Side-chain recognition between an antibody Fv and a Pol polyprotein sequence

The target came from the retrovirus-related Pol polyprotein from transposon TNT 1-94 of Austropuccinia psidii MF-1, and may represent a single domain: MFNRKARIWSKFQKLMYDDSLKDFIENTQKCLNDISAVGIAVEEDILAFSILTKLPEEFHFLIEKATLNAETQGNPNTILNVLHEAALKEEALSMDNTRSLVIKKDNFP

The starting binder was an antibody Fv with these variable domains: VH: EVQLVQSGAEVKKPGSSVKVSCKASGGTFSNVTYNWVRQAPGQGLEWMGGIFALNGSTNYAQKFQGRVTITADESTSTAYMELSSLRSEDTAVYFCARQGRYNPSTLRIWGQGTMVTVSS VL: QSVLTQPPSASGTPGLRVTISCSGSSSNIGSNDVNWYQHLPGTAPKLLIHSDDFRRSGVPDRFSGSKSGTSASLAISGLQSEDEADYYCAAVDSSLGGFVFGGGTKLTVL

In silico complex, binder last:
Amino acid sequence: MFNRKARIWSKFQKLMYDDSLKDFIENTQKCLNDISAVGIAVEEDILAFSILTKLPEEFHFLIEKATLNAETQGNPNTILNVLHEAALKEEALSMDNTRSLVIKKDNFP
Amino acid sequence: EVQLVQSGAEVKKPGSSVKVSCKASGGTFSNVTYNWVRQAPGQGLEWMGGIFALNGSTNYAQKFQGRVTITADESTSTAYMELSSLRSEDTAVYFCARQGRYNPSTLRIWGQGTMVTVSS
Amino acid sequence: QSVLTQPPSASGTPGLRVTISCSGSSSNIGSNDVNWYQHLPGTAPKLLIHSDDFRRSGVPDRFSGSKSGTSASLAISGLQSEDEADYYCAAVDSSLGGFVFGGGTKLTVL
Repeated sequence: MFNRKARIWSKFQKLMYDDSLKDFIENTQKCLNDISAVGIAVEEDILAFSILTKLPEEFHFLIEKATLNAETQGNPNTILNVLHEAALKEEALSMDNTRSLVIKKDNFP
Repeated sequence: EVQLVQSGAEVKKPGSSVKVSCKASGGTFSNVTYNWVRQAPGQGLEWMGGIFALNGSTNYAQKFQGRVTITADESTSTAYMELSSLRSEDTAVYFCARQGRYNPSTLRIWGQGTMVTVSS
Repeated sequence: QSVLTQPPSASGTPGLRVTISCSGSSSNIGSNDVNWYQHLPGTAPKLLIHSDDFRRSGVPDRFSGSKSGTSASLAISGLQSEDEADYYCAAVDSSLGGFVFGGGTKLTVL
């Protein structure tokens, strides 16, 4: 029981964006559903900030521009809706390409 | 959407070399590692090596060290794999694969493969 | 001989569950993420599962991955005829300094 909660939380912590906004949205939603189903008590703003830290900085700017105020950014569903709209409009791909040279990964495993 | 398109099938004689190309479109080329993986008939997938396109840094599997040369041409968004001193056991389908930009443990996008046949 | 060990074949009945094992070592699966690729001969391999247990977008939720110690497993529930393919586990090997693959498992749906 504790082991199951820890495993579900660790999976969410491990999640990262990798060139597919659709992949990220689907996996994030699954993790949030699992967190809720197993009864991990965590504030919504903590979940929202955790989602933001998994994204490159160019998405933080997108979310800020697309939301009405900082309180809506503290809601995980609001962040996912903004990302979903961006995926449909291809803005995330454009933003990703624009900022990719600033956010470099190690070139080998 | 990123796509990788490889050069066409080749028939080569033992002792010669082959150079397979892999053209990337629909995304950034430079800050990404491109890998080459082959599959001999009836065999599994085998990693050969890769190149970080931004600075040309290469990493080769020990088995192919000395025979494989991987290069990248940013101006054409194309990666190349050249395998020299070909033998019949080098007959295989050769794939290029684009490594995850943020998760380097993944081979996220693959080319269609290039059949290379080595025969007398 | 592949660095990661998979059964060469597996079979399952439509609608049921099948699992494919992958055994490695501390230098690969034990310390690095496991990925799973689906390969239909004549086509490009396709990333199915990454980071041990995350599905790539568009992969049905009946596919799941897991890892324990130096071993990993791919599970397919609700098995369908289109799941018939070759499946490969893969990981970075820190000792060899590159990607290593399992030998592949040919899944037959009967």

Nothing was tested at the bench, and all structures and effects on binding were computed predictions. Numbering runs sequentially along each chain rather than by an antibody scheme. Binder residues are marked HC (heavy chain) or LC (light chain), and numbered residues without a prefix belong to the target.

The site comprised a target loop bearing Asp18 and Asp19, together with its flanking helices. The binder's CDR-H3 met this acidic loop through backbone hydrogen bonds and arginine side chains. CDR-L2 lay against Lys11 and Lys14 of the preceding helix and Lys22, Asp23, Glu26 and Asn27 of the following one. Each variant was built on, and compared with, the best design so far, called the current lead.

LC R55E reversed the charge of a CDR-L2 arginine whose backbone hydrogen-bonded to Asn27. The mutation was expected to lower affinity for the target. The variant could not be placed reliably, and the original backbone contact alone did not explain the loss.

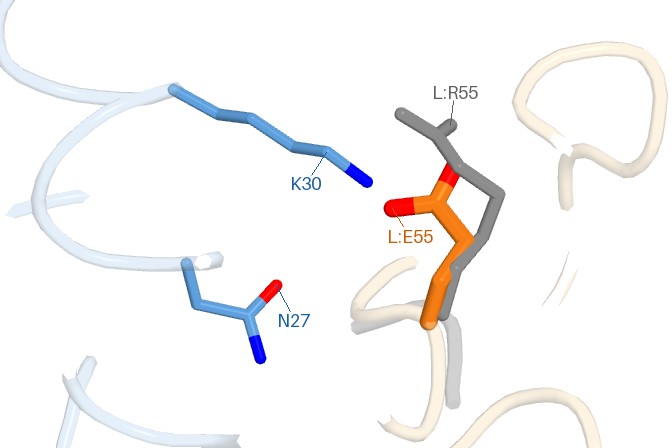
LC R55E is shown with the old side chain in gray, the new one in orange, and target Asn27 and Lys30 in blue. Each close-up shows one of several predicted models, with close polar atoms joined by dashes; the text follows the consensus of the predictions, so the two can differ.

HC V32Y enlarged a CDR-H1 valine that had no consistent contact with the target. The predicted outcome was a gain, and the variant became the current lead. The tyrosine lay against Asp19 and hydrogen-bonded to it, while HC Arg98 gave up its salt bridge to that residue. The phenol probably supplied the reach and the hydrogen-bond donor that valine lacked.

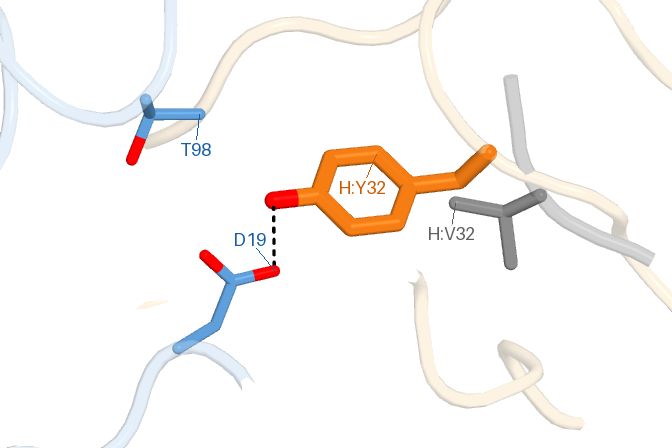
HC V32Y is shown with target Asp19 and Thr98.

HC N103T replaced a CDR-H3 asparagine whose main chain bonded to Asp18. In the model, the variant behaved as a severely compromised binder. Threonine kept that bond and added a side-chain hydrogen bond to Asp18, and HC Arg98 regained Asp19, but HC Arg101 lost its packing and salt bridge there. A beta-branched residue may have distorted the loop at a cost greater than the new contacts repaid.

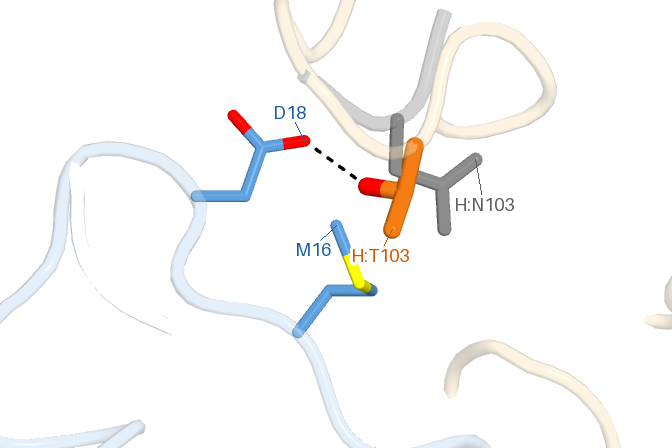
HC N103T is shown with target Met16 and Asp18.

HC N103D turned the same asparagine, bonded to Asp18, into an acid of similar shape. It was predicted to underperform the current lead by a wide margin. No dependable complex emerged, though repulsion between neighboring carboxylates was a plausible cause.

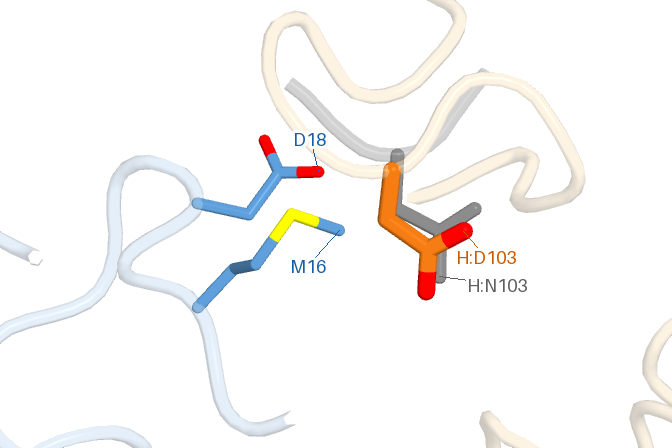
HC N103D is shown with target Met16 and Asp18.

HC F52Y/Y102R changed a CDR-H2 phenylalanine that grazed Ile103 and a CDR-H3 tyrosine that rested against Tyr17, Asp18, Pro56 and Ile103. The pair was expected to lower affinity. HC Tyr52 only brushed Phe108, while HC Arg102 kept the backbone bond and packing at Asp18 without the ring's other contacts. HC Arg101 also stopped packing against Asp19. Reduced packing may have mattered, but neither mutation could be blamed separately.

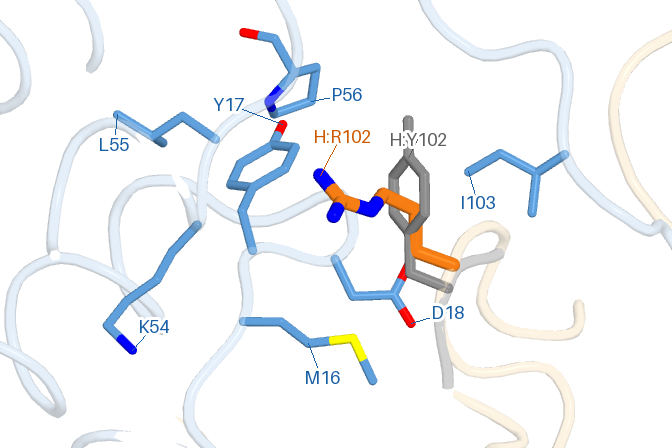
HC Y102R is shown with target residues including Tyr17, Asp18, Pro56 and Ile103.

HC G26N/Q99E altered positions in CDR-H1 and CDR-H3, neither in steady contact with the target. The computed outcome was a large loss, and the binding geometry was left uncertain. Either removing a flexible glycine or adding an acid to the loop facing the target's aspartates could have been responsible.

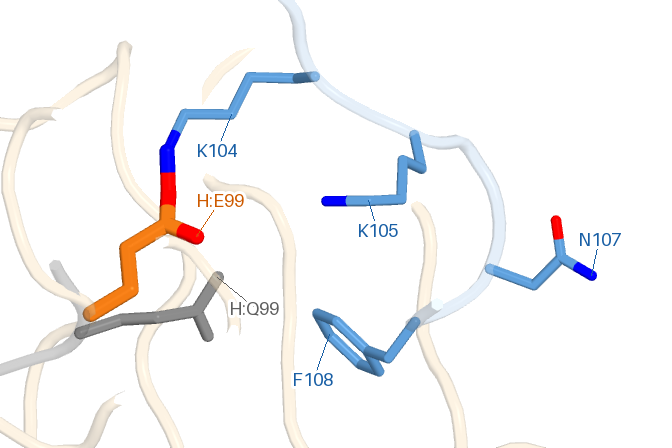
HC Q99E is shown with target Lys104, Lys105, Asn107 and Phe108.

HC R101Q/N103D changed two CDR-H3 residues that bonded through their backbones to Asp18, the arginine also pairing with Asp19. The variant was modelled as a much poorer binder, with no trustworthy placement. The loop's more negative charge probably suited the site badly, but HC N103D had been very damaging alone, so the glutamine's share was unknown.

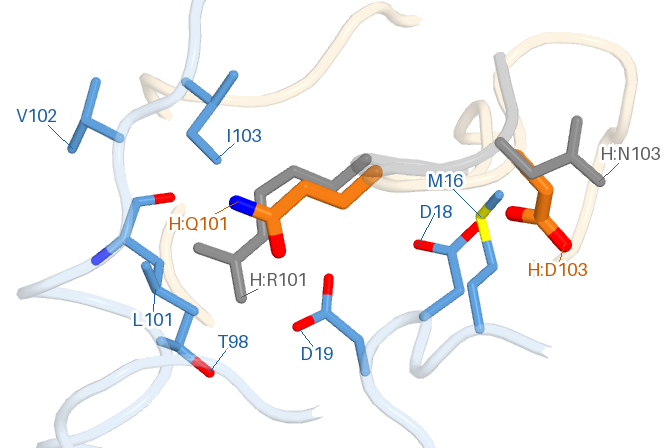
HC R101Q/N103D is laid onto the earlier design's pose, with target residues including Met16, Asp18 and Asp19.

HC N59A/P104D replaced a CDR-H2 asparagine touching Phe108 and a CDR-H3 proline touching Lys105. The set fell far below the current lead in predicted binding and gave no reliable structure. Lost packing, a looser loop and another acid near Asp18 were all possible causes.

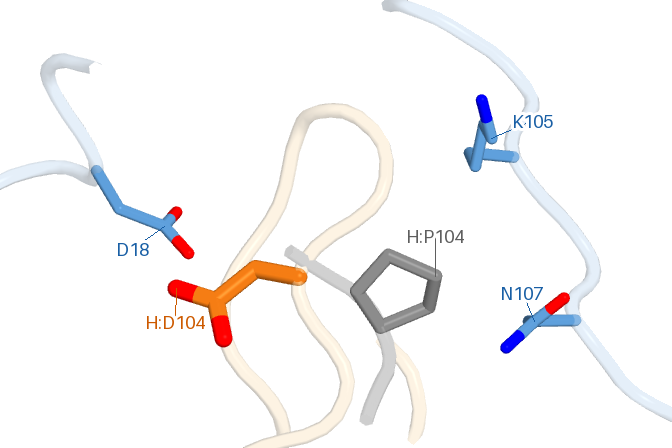
HC P104D is laid onto the earlier design's pose, with target Asp18, Lys105 and Asn107.

LC F54Y added a hydroxyl to a CDR-L2 ring nestled among Lys11, Lys14, Leu15 and Asn27. It was expected to lower affinity sharply. The complex could not be modelled with confidence, but the result suggested that this niche had little room for an extra polar group.

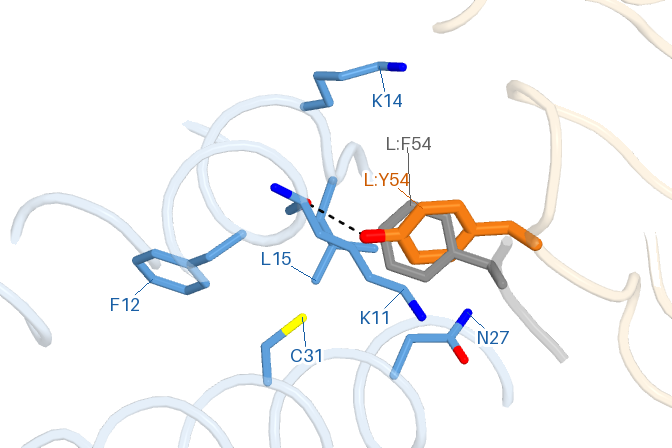
LC F54Y is shown with target residues including Lys11, Lys14, Leu15 and Asn27.

HC F52P removed the CDR-H2 ring that grazed Ile103. The predicted outcome was a wash, and the current lead was retained. Proline made no lasting contact and the binder shifted on the target, so the ring apparently contributed little at this stage.

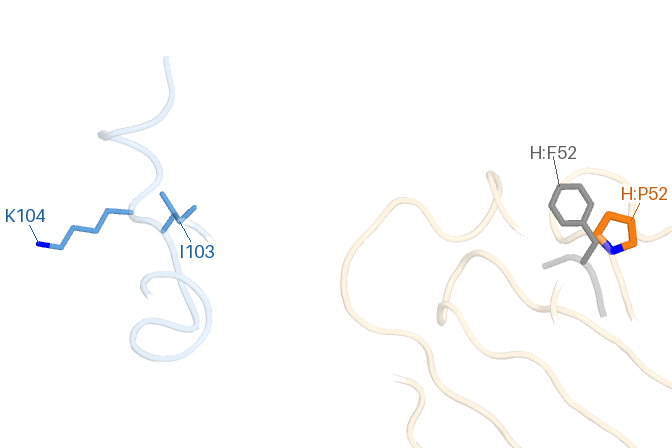
HC F52P is shown with target Ile103 and Lys104.

HC Y102R/LC D52E replaced the tyrosine lying against Tyr17, Asp18, Pro56 and Ile103, and lengthened a CDR-L2 acid paired with Lys14. The variant behaved as an improved binder in the model and became the current lead. HC Arg102 packed against Met16 and Asp18 with its backbone bond intact, and LC Glu52 still paired with Lys14. The binder moved, trading the backbone bond from LC Ser51 to Lys14 for salt bridges from LC Asp53 to Lys11 and LC Arg56 to Asp23. Better charge pairing may explain the gain, which could be credited only to the two mutations together.

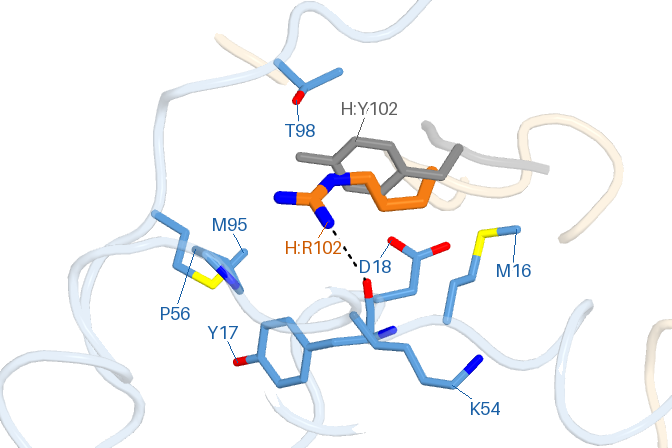
HC Y102R is shown with target residues including Met16, Tyr17, Asp18 and Thr98.

HC R102I exchanged that new arginine, in contact with Met16 and Asp18, for a branched hydrophobic residue. It was predicted to underperform the current lead badly. Isoleucine lay against Tyr17 and Asp19, the backbone of HC residues 101 to 103 now bonded to Asp19, and both the HC Tyr32 hydrogen bond and the HC Arg101 salt bridge to Asp19 disappeared. The loop appeared to have slipped by one residue into a poorer register.

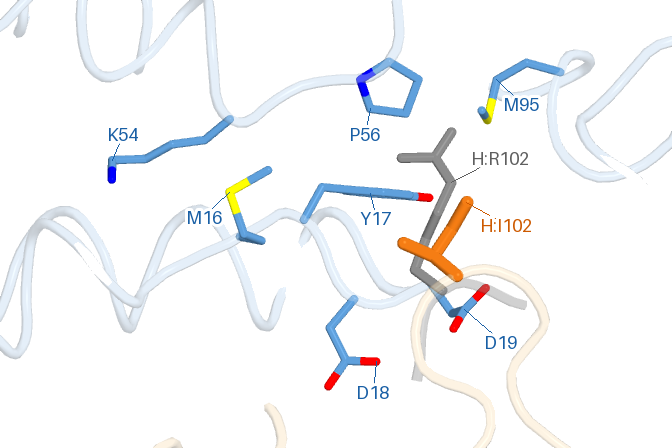
HC R102I is shown with target residues including Met16, Tyr17, Asp18 and Asp19.

HC R108S shortened a CDR-H3 arginine that bonded to the Asp18 backbone and paired with Asp23. The mutation was expected to lower affinity greatly. Serine bonded to Asp19 in a shifted complex, where HC Tyr32 and HC Arg101 lost their bonds to the acidic loop despite new salt bridges elsewhere. A long cationic side chain seemed necessary to hold the alignment.

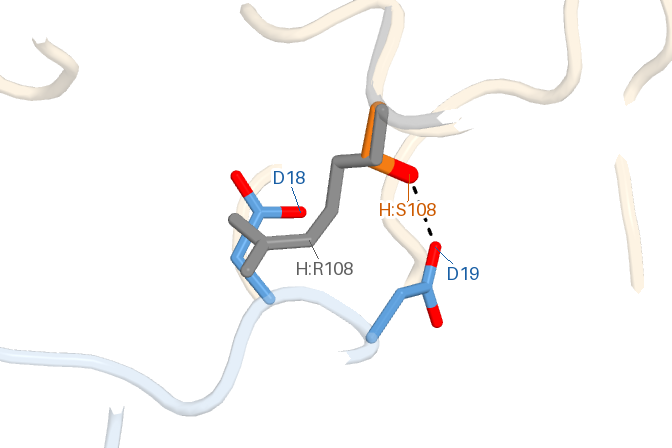
HC R108S is shown with target Asp18 and Asp19, the old binder laid onto the new pose.

HC R108K put a different cation in place of the same arginine, which spanned Asp18 and Asp23. The computed outcome was a gain, and this variant became the current lead. Lysine kept the bond to the Asp18 backbone and formed its salt bridge with Asp18 instead of Asp23. Elsewhere, HC Asn31 and HC Leu54 met Arg99, and HC Arg101 bonded to the Asp96 backbone. Focusing the charge on Asp18 may have let the heavy chain settle against the target's C-terminal loop.

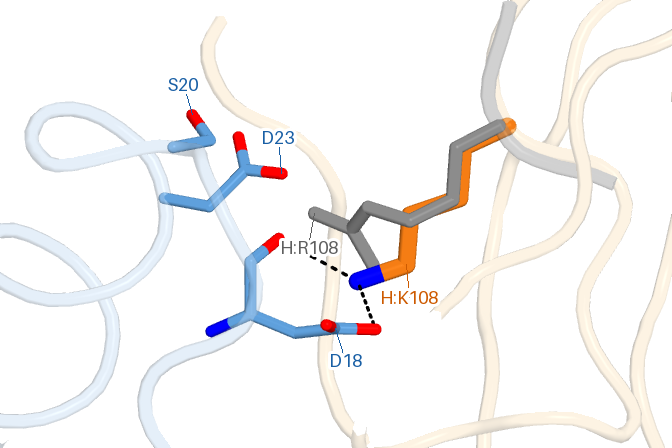
HC R108K is shown with target Asp18, Ser20 and Asp23.

HC Y32R replaced the tyrosine that packed against and hydrogen-bonded to Asp19. The variant was modelled as a heavily compromised binder. Both HC Arg32 and HC Arg98 formed salt bridges with Asp19, but HC Asn31 and HC Thr33 lost their bonds to Ser100, and HC Leu54 left Arg99. The ring probably helped seat CDR-H1 in a way that charge could not.

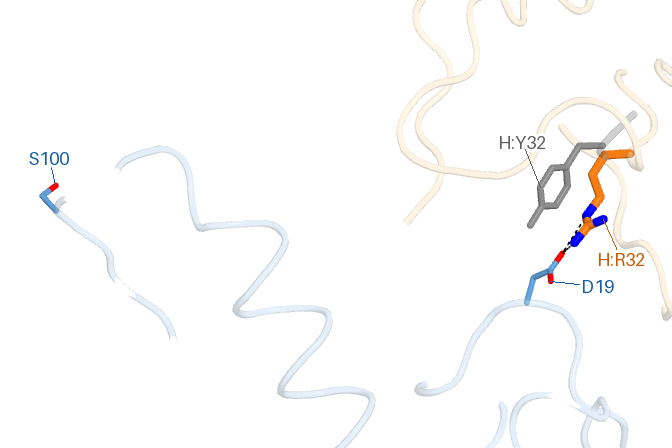
HC Y32R is shown with target Asp19 and Ser100.

HC F52Y/N55E changed the CDR-H2 phenylalanine, by now lying against Arg99 and Ser100, and an asparagine with no stable contact. The set matched the current lead in predicted binding and was not kept. HC Glu55 paired with Arg99, but HC Tyr52 touched only Ser100, and HC Asn31 and HC Leu54 lost their hold on this segment. The changes plausibly cancelled out.

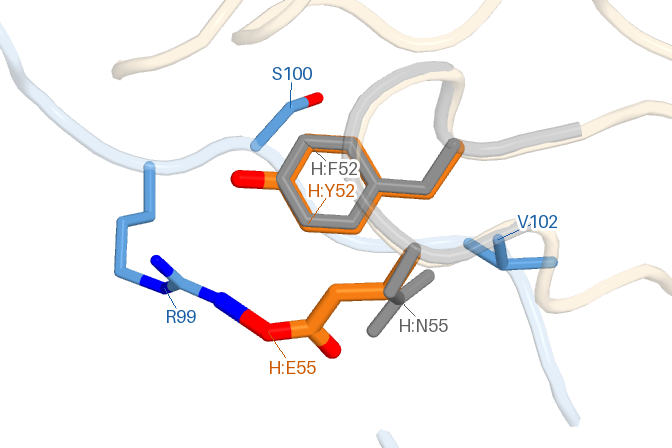
HC F52Y/N55E is shown with target Arg99, Ser100 and Val102.

LC G97N added a side chain to a CDR-L3 glycine that skimmed Ile103, Lys104 and Lys105. It was expected to lower affinity. Asparagine found no steady partner, the binder shifted, and CDR-H1 lost contacts with Arg99 and Ser100. Glycine's small size or backbone freedom may have helped accommodate the C-terminal loop.

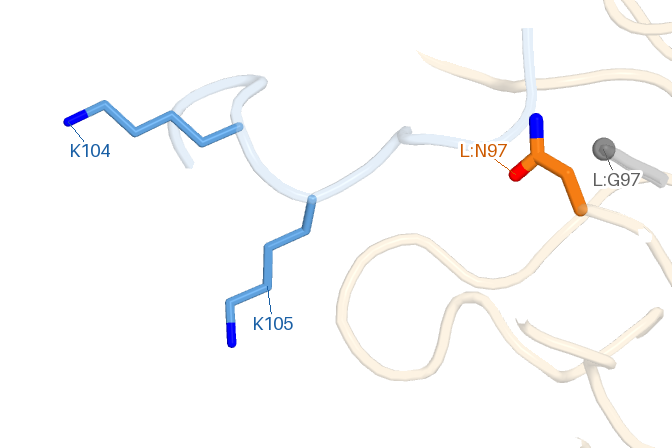
LC G97N is shown with target Lys104 and Lys105.

HC N103T/K108R changed two residues that gripped Asp18, the second mutation restoring the original arginine. Against the current lead, the predicted outcome was a loss. HC Thr103 added a hydrogen bond to Asp18 and HC Arg108 paired with Asp19 and Asp23, but CDR-H1 lost contacts from Arg99 to Leu101. The result agreed with the earlier single mutations, although the two effects could not be separated here.

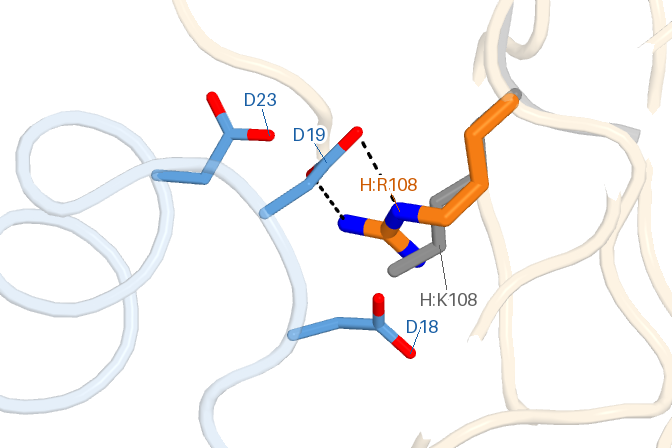
HC K108R is shown with target Asp18, Asp19 and Asp23.

The best design overall carried HC V32Y/Y102R/R108K and LC D52E. It had a confidently modelled interface and was predicted to bind far better than the starting Fv.

Its sequence was: VH: EVQLVQSGAEVKKPGSSVKVSCKASGGTFSNYTYNWVRQAPGQGLEWMGGIFALNGSTNYAQKFQGRVTITADESTSTAYMELSSLRSEDTAVYFCARQGRRNPSTLKIWGQGTMVTVSS VL: QSVLTQPPSASGTPGLRVTISCSGSSSNIGSNDVNWYQHLPGTAPKLLIHSEDFRRSGVPDRFSGSKSGTSASLAISGLQSEDEADYYCAAVDSSLGGFVFGGGTKLTVL

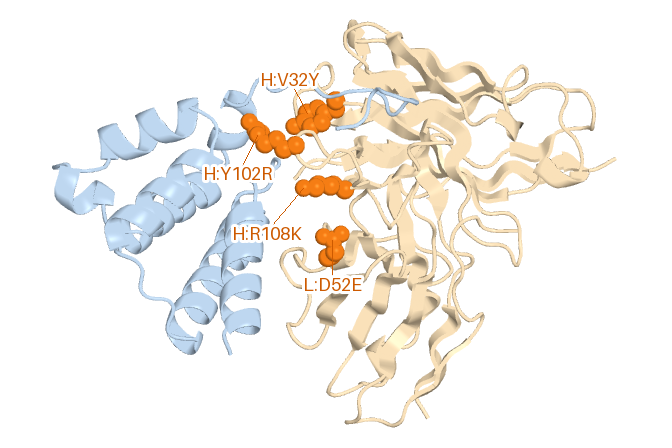
The final complex is shown with the target in pale blue, the binder in pale orange, and the side chains that differ from the start as orange spheres.

The predictions favored a binder centered on Asp18 and Asp19. The backbone of HC Arg101, HC Arg102 and HC Asn103 held Asp18, supported by a long cation at HC 108, where lysine did better than arginine. HC Arg101 and a tyrosine at HC 32 engaged Asp19. Along the helices, the preferred design offered acids at LC 33, 52 and 53 to Lys11 and Lys14, an arginine at LC 56 to Asp23, and an unsubstituted phenyl ring at LC 54. It also embraced the C-terminal loop from Asp96 to Phe108, with CDR-H1 hydrogen-bonding to Ser100 and Leu101 and glycine retained at LC 97.

The predictions disfavored variants that brought acids into CDR-H3, as well as threonine at HC 103, isoleucine at HC 102, serine at HC 108, arginine at HC 32, tyrosine at LC 54 and glutamate at LC 55. An added salt bridge or hydrogen bond was no assurance of better predicted binding, particularly when CDR-H3 lost its register on the acidic loop or CDR-H1 lost its hold on the C-terminal loop.